Replacements in a minibinder against a secreted Pseudonocardiaceae protein

The target is a secreted protein from Pseudonocardiaceae, or possibly one domain of it. Its binding site is largely helical, with loops and short stretches of strand. All structures and outcomes here are computed predictions, and none comes from an experiment.

Target sequence: MFKKLRDQIDNATRQATERAGQDFRWHAAQFQQEAARQGHDIRPQMPTQGMAAQGFQLMNQDPAMVEFMSLPGEEQIRQQGLANQYGQNLRRLHEFGEPATAVVRTLDRTGVTVAAQPQYTSVLDVTRADGTTYRTTVTHLVPDMTFAQYAPGTRHHVRIDRNDPNNVGVFELLP

The starting binder, which serves as the first baseline, has 75 residues in three helices: MIKLMKKLKKVLNKYLKDTKEEVKKSTDPLKFVDFLEVQELYFFIMGSYKEMKEIGKKTGDEDDVDEFFEELKKL

The predicted pose of the binder on its target:
């Protein structure tokens, strides 16, 4: 009963997020059309380095966000692409991946941020439903808000890519 | 143009805050993926600053554009 209700709430939240994205794109398209009527060709792009970073530092206290907004626009686009690929891979693994469990053995910051989010590597001991176990290393983005969930020794639900056993998505924390 | 900017800010503010709160409450990393998608929309708008400022100069709305982006930096 509670699982079914939670699934309904989660689905509604995901649908609301999708609607927000569609609503935003619709309003951005209307803005571009209006600018074109006024003789402007607006193309979305990341802020240029320097002025945006300087102003952003004064108003925003997140160092990772300030660092990202200071990057050249080409690098910002590249990092957004990486964040998108990461998110799409997690969604794909959640839906189509082989269910398994894993123990996190390490959690090491790479020193890289991707779209203002810290990147980590983790060695995982993965246990499949048939009881077989193997070790792999994954790269994932872990925000500060949830860092403690991935501490070494924690157990997680995971999903294994059916075509690549080293592509493992780390999901909910297990007791 | 100002009307569209106000709508964009309202939508962005709502969903950026809502998805961030879901990340805090959950051990499901898909909530974090939801946040990443909304954060991309934020970066898209922030990247439009110079273009929107030039349009504001032409329409006499430059101060409104500057106020809009100052408010966005606080999200």
């Amino acid at each position: 009963m509670f699982k079914k209700l939670r699934d309904q709430i989660d689905n509604a939240t995901r649908q609301a997020t999708e609607r927000a994205g569609q609503d935003f794109r619709w309003h951005a398209a209307q803005f571009q059309q209006e600018a074109a009527r006024q003789g402007h060709d607006i193309r979305p792009q990341m802020p240029t380095q320097g002025m945006a970073a300087q102003g952003f530092q004064l108003m925003n206290q997140d160092p990772a966000m300030v660092e990202f907004m200071s990057l050249p626009g080409e690098e910002q686009i590249r990092q957004q692409g990486l964040a998108n690929q990461y998110g799409q891979n997690l969604r794909r693994l959640h839906e189509f991946g082989e269910p398994a469990t894993a123990v996190v053995r390490t959690l090491d910051r790479t020193g890289v941020t991707v779209a203002a989010q810290p990147q980590y590597t983790s060695v995982l001991d993965v246990t499949r439903a048939d009881g077989t176990t193997y070790r792999t290393t994954v790269t994932h983005l872990v925000p500060d808000m949830t860092f403690a969930q991935y501490a070494p020794g924690t157990r997680h639900h995971v999903r294994i890519d059916r075509n690549d056993p080293n592509n493992v998505g780390v999901f909910e924390l297990l007791p | 143009m100002i009307k569209l900017m106000k709508k964009l800010k309202k939508v962005l503010n709502k969903y950026l805050k809502d998805t961030k709160e879901e990340v805090k409450k959950s051990t499901d990393p898909l909530k974090f993926v939801d946040f990443l998608e909304v954060q991309e929309l934020y970066f898209f708008i922030m990247g439009s600053y110079k273009e929107m400022k030039e349009i504001g100069k032409k329409t006499g709305d430059e101060d409104d554009v500057d106020e809009f982006f100052e408010e966005l930096k606080k999200l």

The first mutant carries F32Y, and its predicted effect is strongly negative. Binder F32, in helix 2, lies against target Q117, L141 and P143. Tyrosine keeps these neighbours and hydrogen bonds to Q117, while binder M46 and K73 lose target F56. A hydroxyl may be costly in this partly nonpolar spot, though the contacts hardly explain so large a drop.

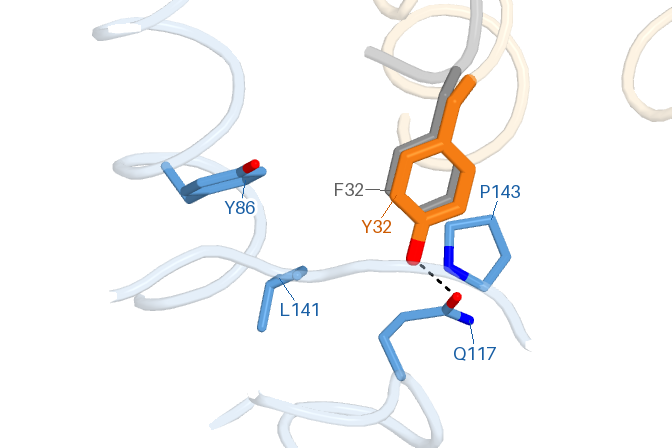
F32Y beside target Y86, Q117, L141 and P143, with the old side chain gray, the new one orange and target residues blue. Here and below, any dashes link polar atoms that lie close in one sampled model; the discussion ignores those that don't recur across predictions.

For E51R, in helix 2, the predicted effect is negative. The glutamate rests on target I42, whereas arginine gives that up and hydrogen bonds to the backbone of target D41. Binder L8 also reaches target F31, but these gains apparently do not repay the lost packing or the charge reversal.

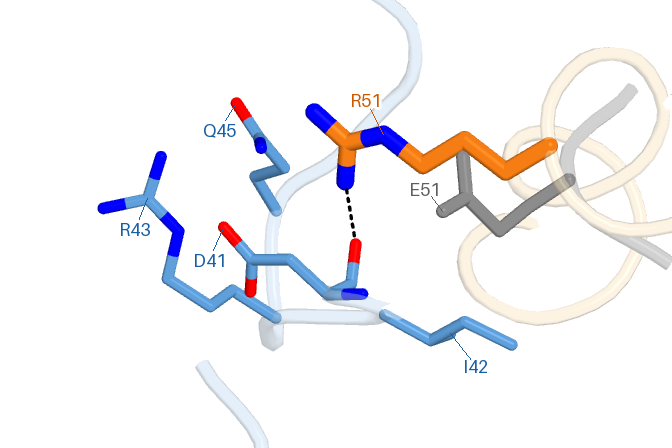
E51R with target D41, I42, R43 and Q45.

D28T has a negative predicted effect. Binder D28, in the loop before helix 2, sits near the like charges of target D10 and E172. Threonine removes that repulsion and still touches E172, but the binder shifts. Its T27 trades packing on target Q149 and L173 for a backbone hydrogen bond to L173, and its L4 leaves target F31. The rearrangement may outweigh the electrostatic relief.

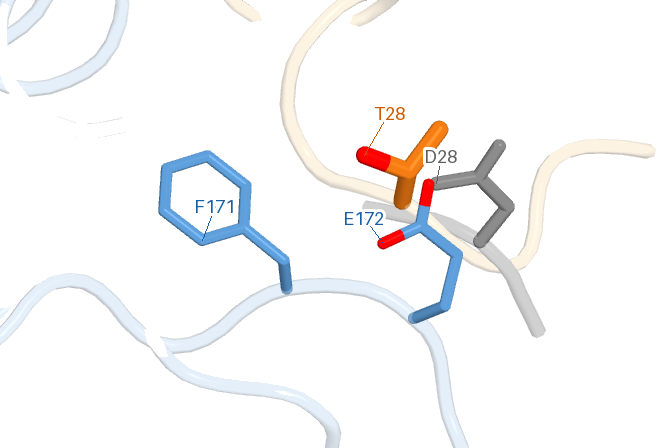
D28T with target F171 and E172.

The predicted effect of I55T is negative. In helix 2, the isoleucine meets target H40 and I42, while the smaller, polar threonine holds no lasting contact. The binder moves and its K58 loses H40, suggesting that nonpolar bulk here helps seat the helix.

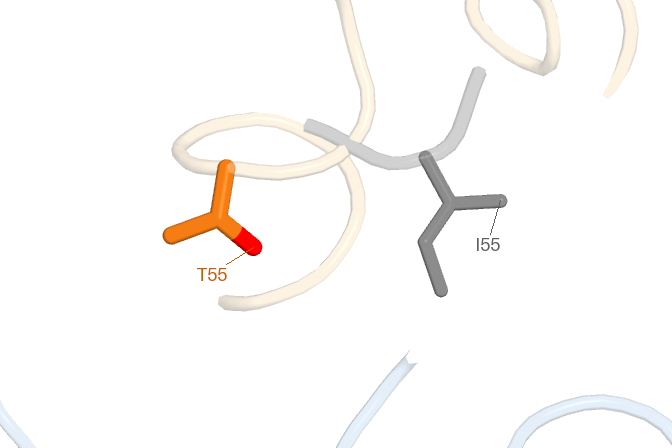
I55T, with the old binder overlaid on the new pose and no target residue near enough to draw.

V11S, T27S, S48N and T59N together give a positive predicted effect. In helix 1, V11 only grazes target A20 and D23, whereas serine settles against D23 and F24. Binder S27 exchanges target Q149 for E172 and hydrogen bonds to the L173 backbone. In helix 2, N48 reaches target I42 and hydrogen bonds to Q45 and the R43 backbone, where serine had no steady partner. Binder N59 turns a faint touch on target Q38 into a hydrogen bond. The added polar pairing plausibly helps, but no single replacement can take the credit. This mutant becomes the baseline.

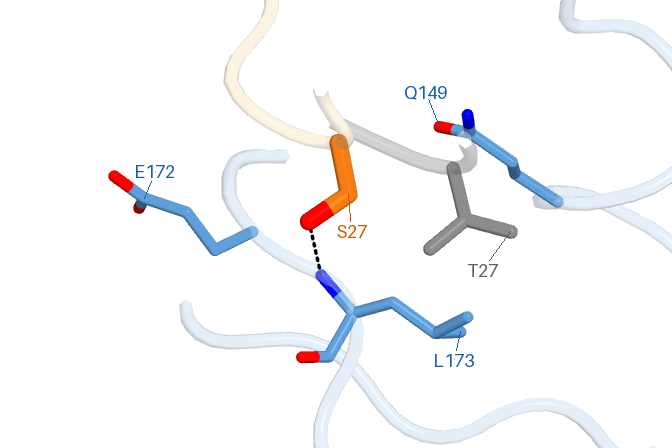
T27S with target Q149, E172 and L173.

Combining S11E, K20I, L30Y and E70Y has a strongly negative predicted effect. In the baseline, binder S11 contacts target D23 and F24, binder K20 meets target M145, and binder L30 nestles among target L90, R91, H94 and F171. Binder E70, in helix 3, has no regular partner. The mutant cannot be placed reliably, so its contacts are unknown. Crowding at position 30 or an acid near target D23 are possible causes.

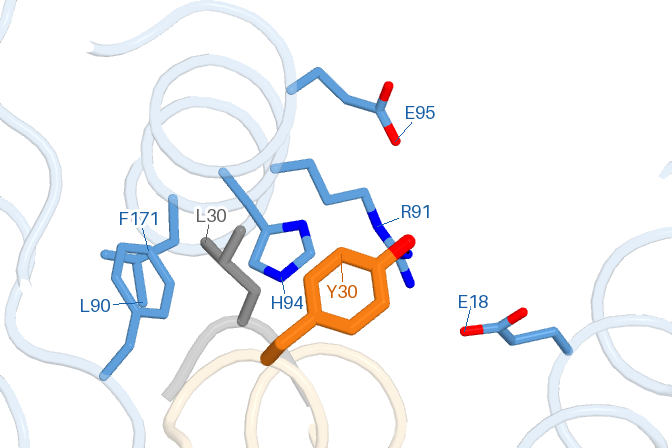
L30Y with target L90, R91, H94 and F171.

With K20T alone, the predicted effect is negative. This helix 1 lysine leans on target M145, which threonine scarcely reaches. Although binder L36 gains a backbone hydrogen bond to target Q80, the long carbon chain of lysine seems worth more.

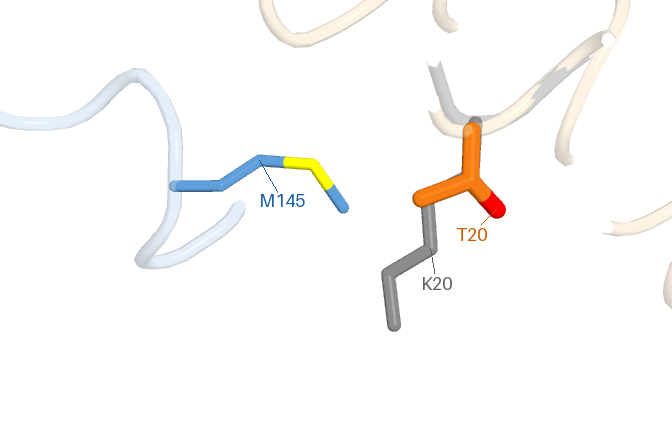
K20T with target M145.

L4Y is predicted to be neutral. Near the start of helix 1, leucine and tyrosine both lie against target Q30, F31 and E34. The larger ring fits but finds no additional partner, and the baseline keeps leucine.

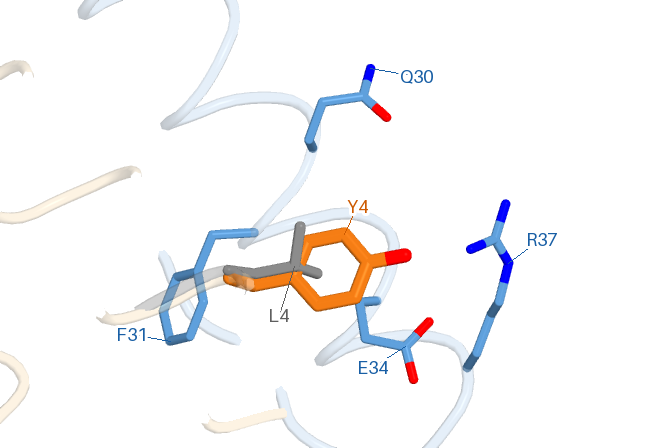
L4Y with target Q30, F31, E34 and R37.

A strongly negative predicted effect follows from K25F, S27N, L41F and Y42F. Binder positions 25 and 42 lose their faint contacts with target T13 and M69, respectively. Binder N27 keeps the serine's interactions with target E172 and L173, and binder F41 stays on target F24. Elsewhere, binder K20 and K24 come off target M145, and binder I45 leaves F24. Those losses may explain the drop, but cannot be traced to one replacement.

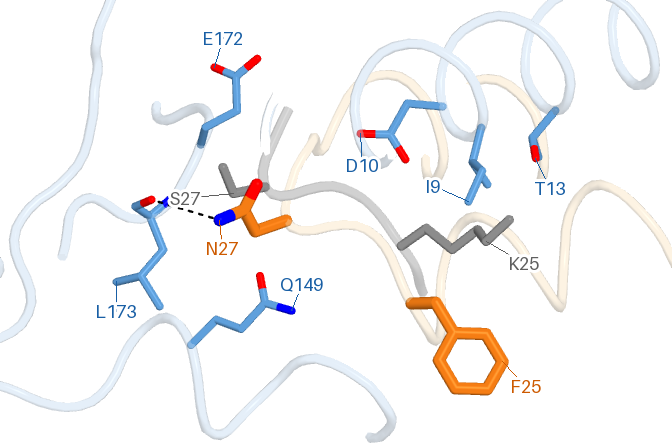
S27N and K25F with target D10, T13, Q149, E172 and L173.

F43S yields a negative predicted effect. From the middle of helix 2, the phenylalanine ring fits against target M46, M65, F68 and M69. Serine only brushes F68 and M69, probably leaving this hydrophobic patch underfilled.

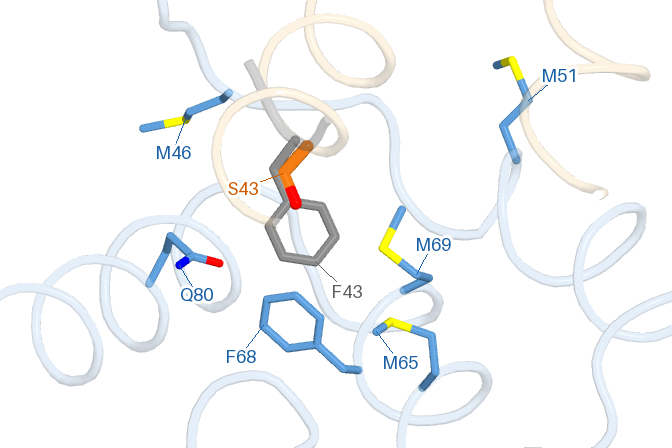
F43S with target M46, M51, M65, F68 and M69.

For I55L, the predicted effect is positive. In the current baseline, isoleucine touches target A35 and H40. Leucine keeps both and adds Q38, although binder M1 loses target E34. With the same size but a branch farther from the backbone, leucine seems to fit this surface better. It is carried into the baseline.

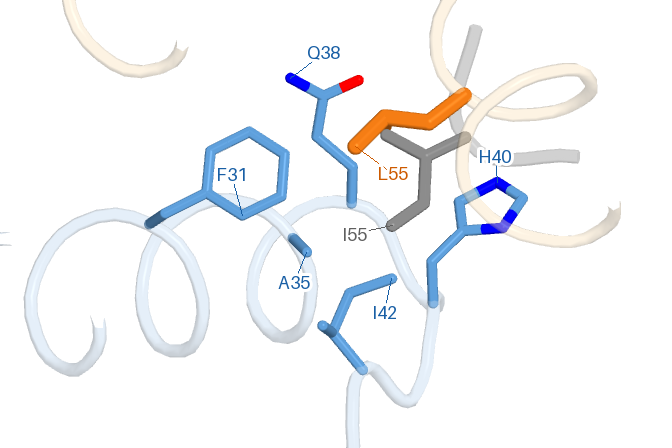
I55L with target F31, A35, Q38, H40 and I42.

The predicted effect of L55W is strongly negative. Tryptophan stays against target Q38 and H40 and hydrogen bonds to Q38, but loses A35. Binder K58 also loses its hydrogen bond to H40, and new contacts from binder M1 and L4 do not compensate. Taken with threonine, this suggests that position 55 suits a medium-sized aliphatic side chain.

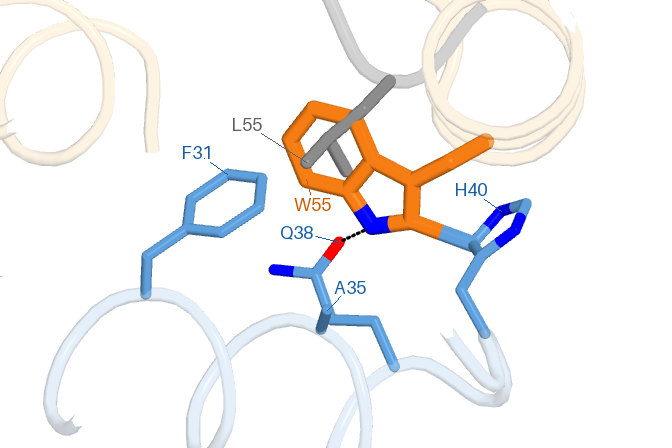
L55W with target F31, A35, Q38 and H40.

M1Y, at the binder's N terminus, has a negative predicted effect. Tyrosine sits against target F31, which methionine only skims, and binder F69 gains target F56. However, binder E40 loses its hydrogen bond to target N84, and binder E51 leaves target H40 and I42. The local gain may come at the expense of seating helix 2.

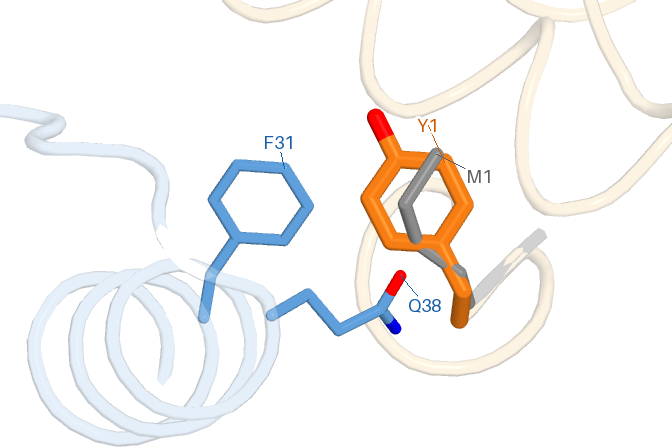
M1Y with target F31 and Q38.

K73M brings a positive predicted effect. The lysine, in helix 3, contacts target L58 and M59. Methionine lies against target F56, L58 and M69 and makes a backbone hydrogen bond to N60. Binder Y42 also gains M69, while binder K58 loses packing on target H40. A flexible, uncharged chain likely suits this greasy surface better than a charged one. M73 joins the baseline.

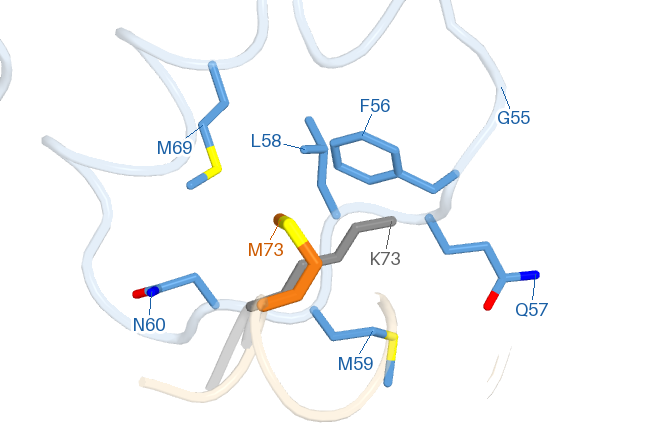
K73M with target F56, L58, M59, N60 and M69.

With F44E, the predicted effect is neutral. The helix 2 phenylalanine spans target P44, Q45 and M46, whereas glutamate retains only P44, and binder Y42 loses target M69. The contacts do not explain why this costs so little. The baseline keeps phenylalanine.

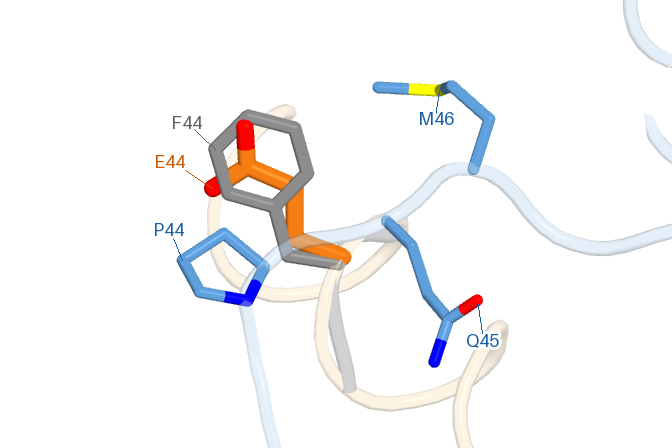
F44E with target P44, Q45 and M46.

The best design carries V11S, T27S, S48N, I55L, T59N and K73M. Its predicted binding is far better than that of the start, and its interface is modelled with confidence: MIKLMKKLKKSLNKYLKDTKEEVKKSSDPLKFVDFLEVQELYFFIMGNYKEMKELGKKNGDEDDVDEFFEELMKL

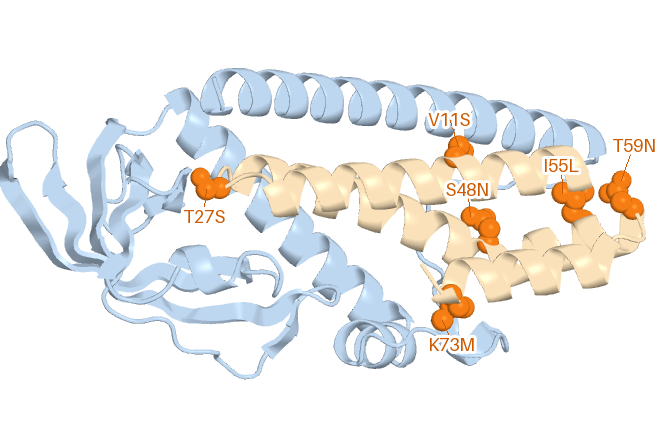
The final complex, with the target pale blue, the binder pale orange and side chains that differ from the start as orange spheres.

For this target, the predictions favor nonpolar side chains matched to each patch. On the binder, that means phenylalanine at 32 against target L141 and P143, a large hydrophobe at 43 against target M65 and F68, leucine at 55 by target A35 and H40, and methionine at 73 against target F56 and L58. Binder L8, L12, L41 and I45 cover target F24 in the final model, though their individual worth is untested.

The favored polar features are binder K20 along target M145, E51 by target H40 and I42, D28 despite its acidic neighbour, and S11, S27, N48 and N59 as a set. Binder D34 and E37 form salt bridges with target R91, and positions 4 and 44 each tolerate the alternative tried. The predictions argue against shortening binder positions 20 or 43, placing threonine or tryptophan at 55, and using tyrosine at 1 or 32. They also caution against accepting a new hydrogen bond at the price of existing packing.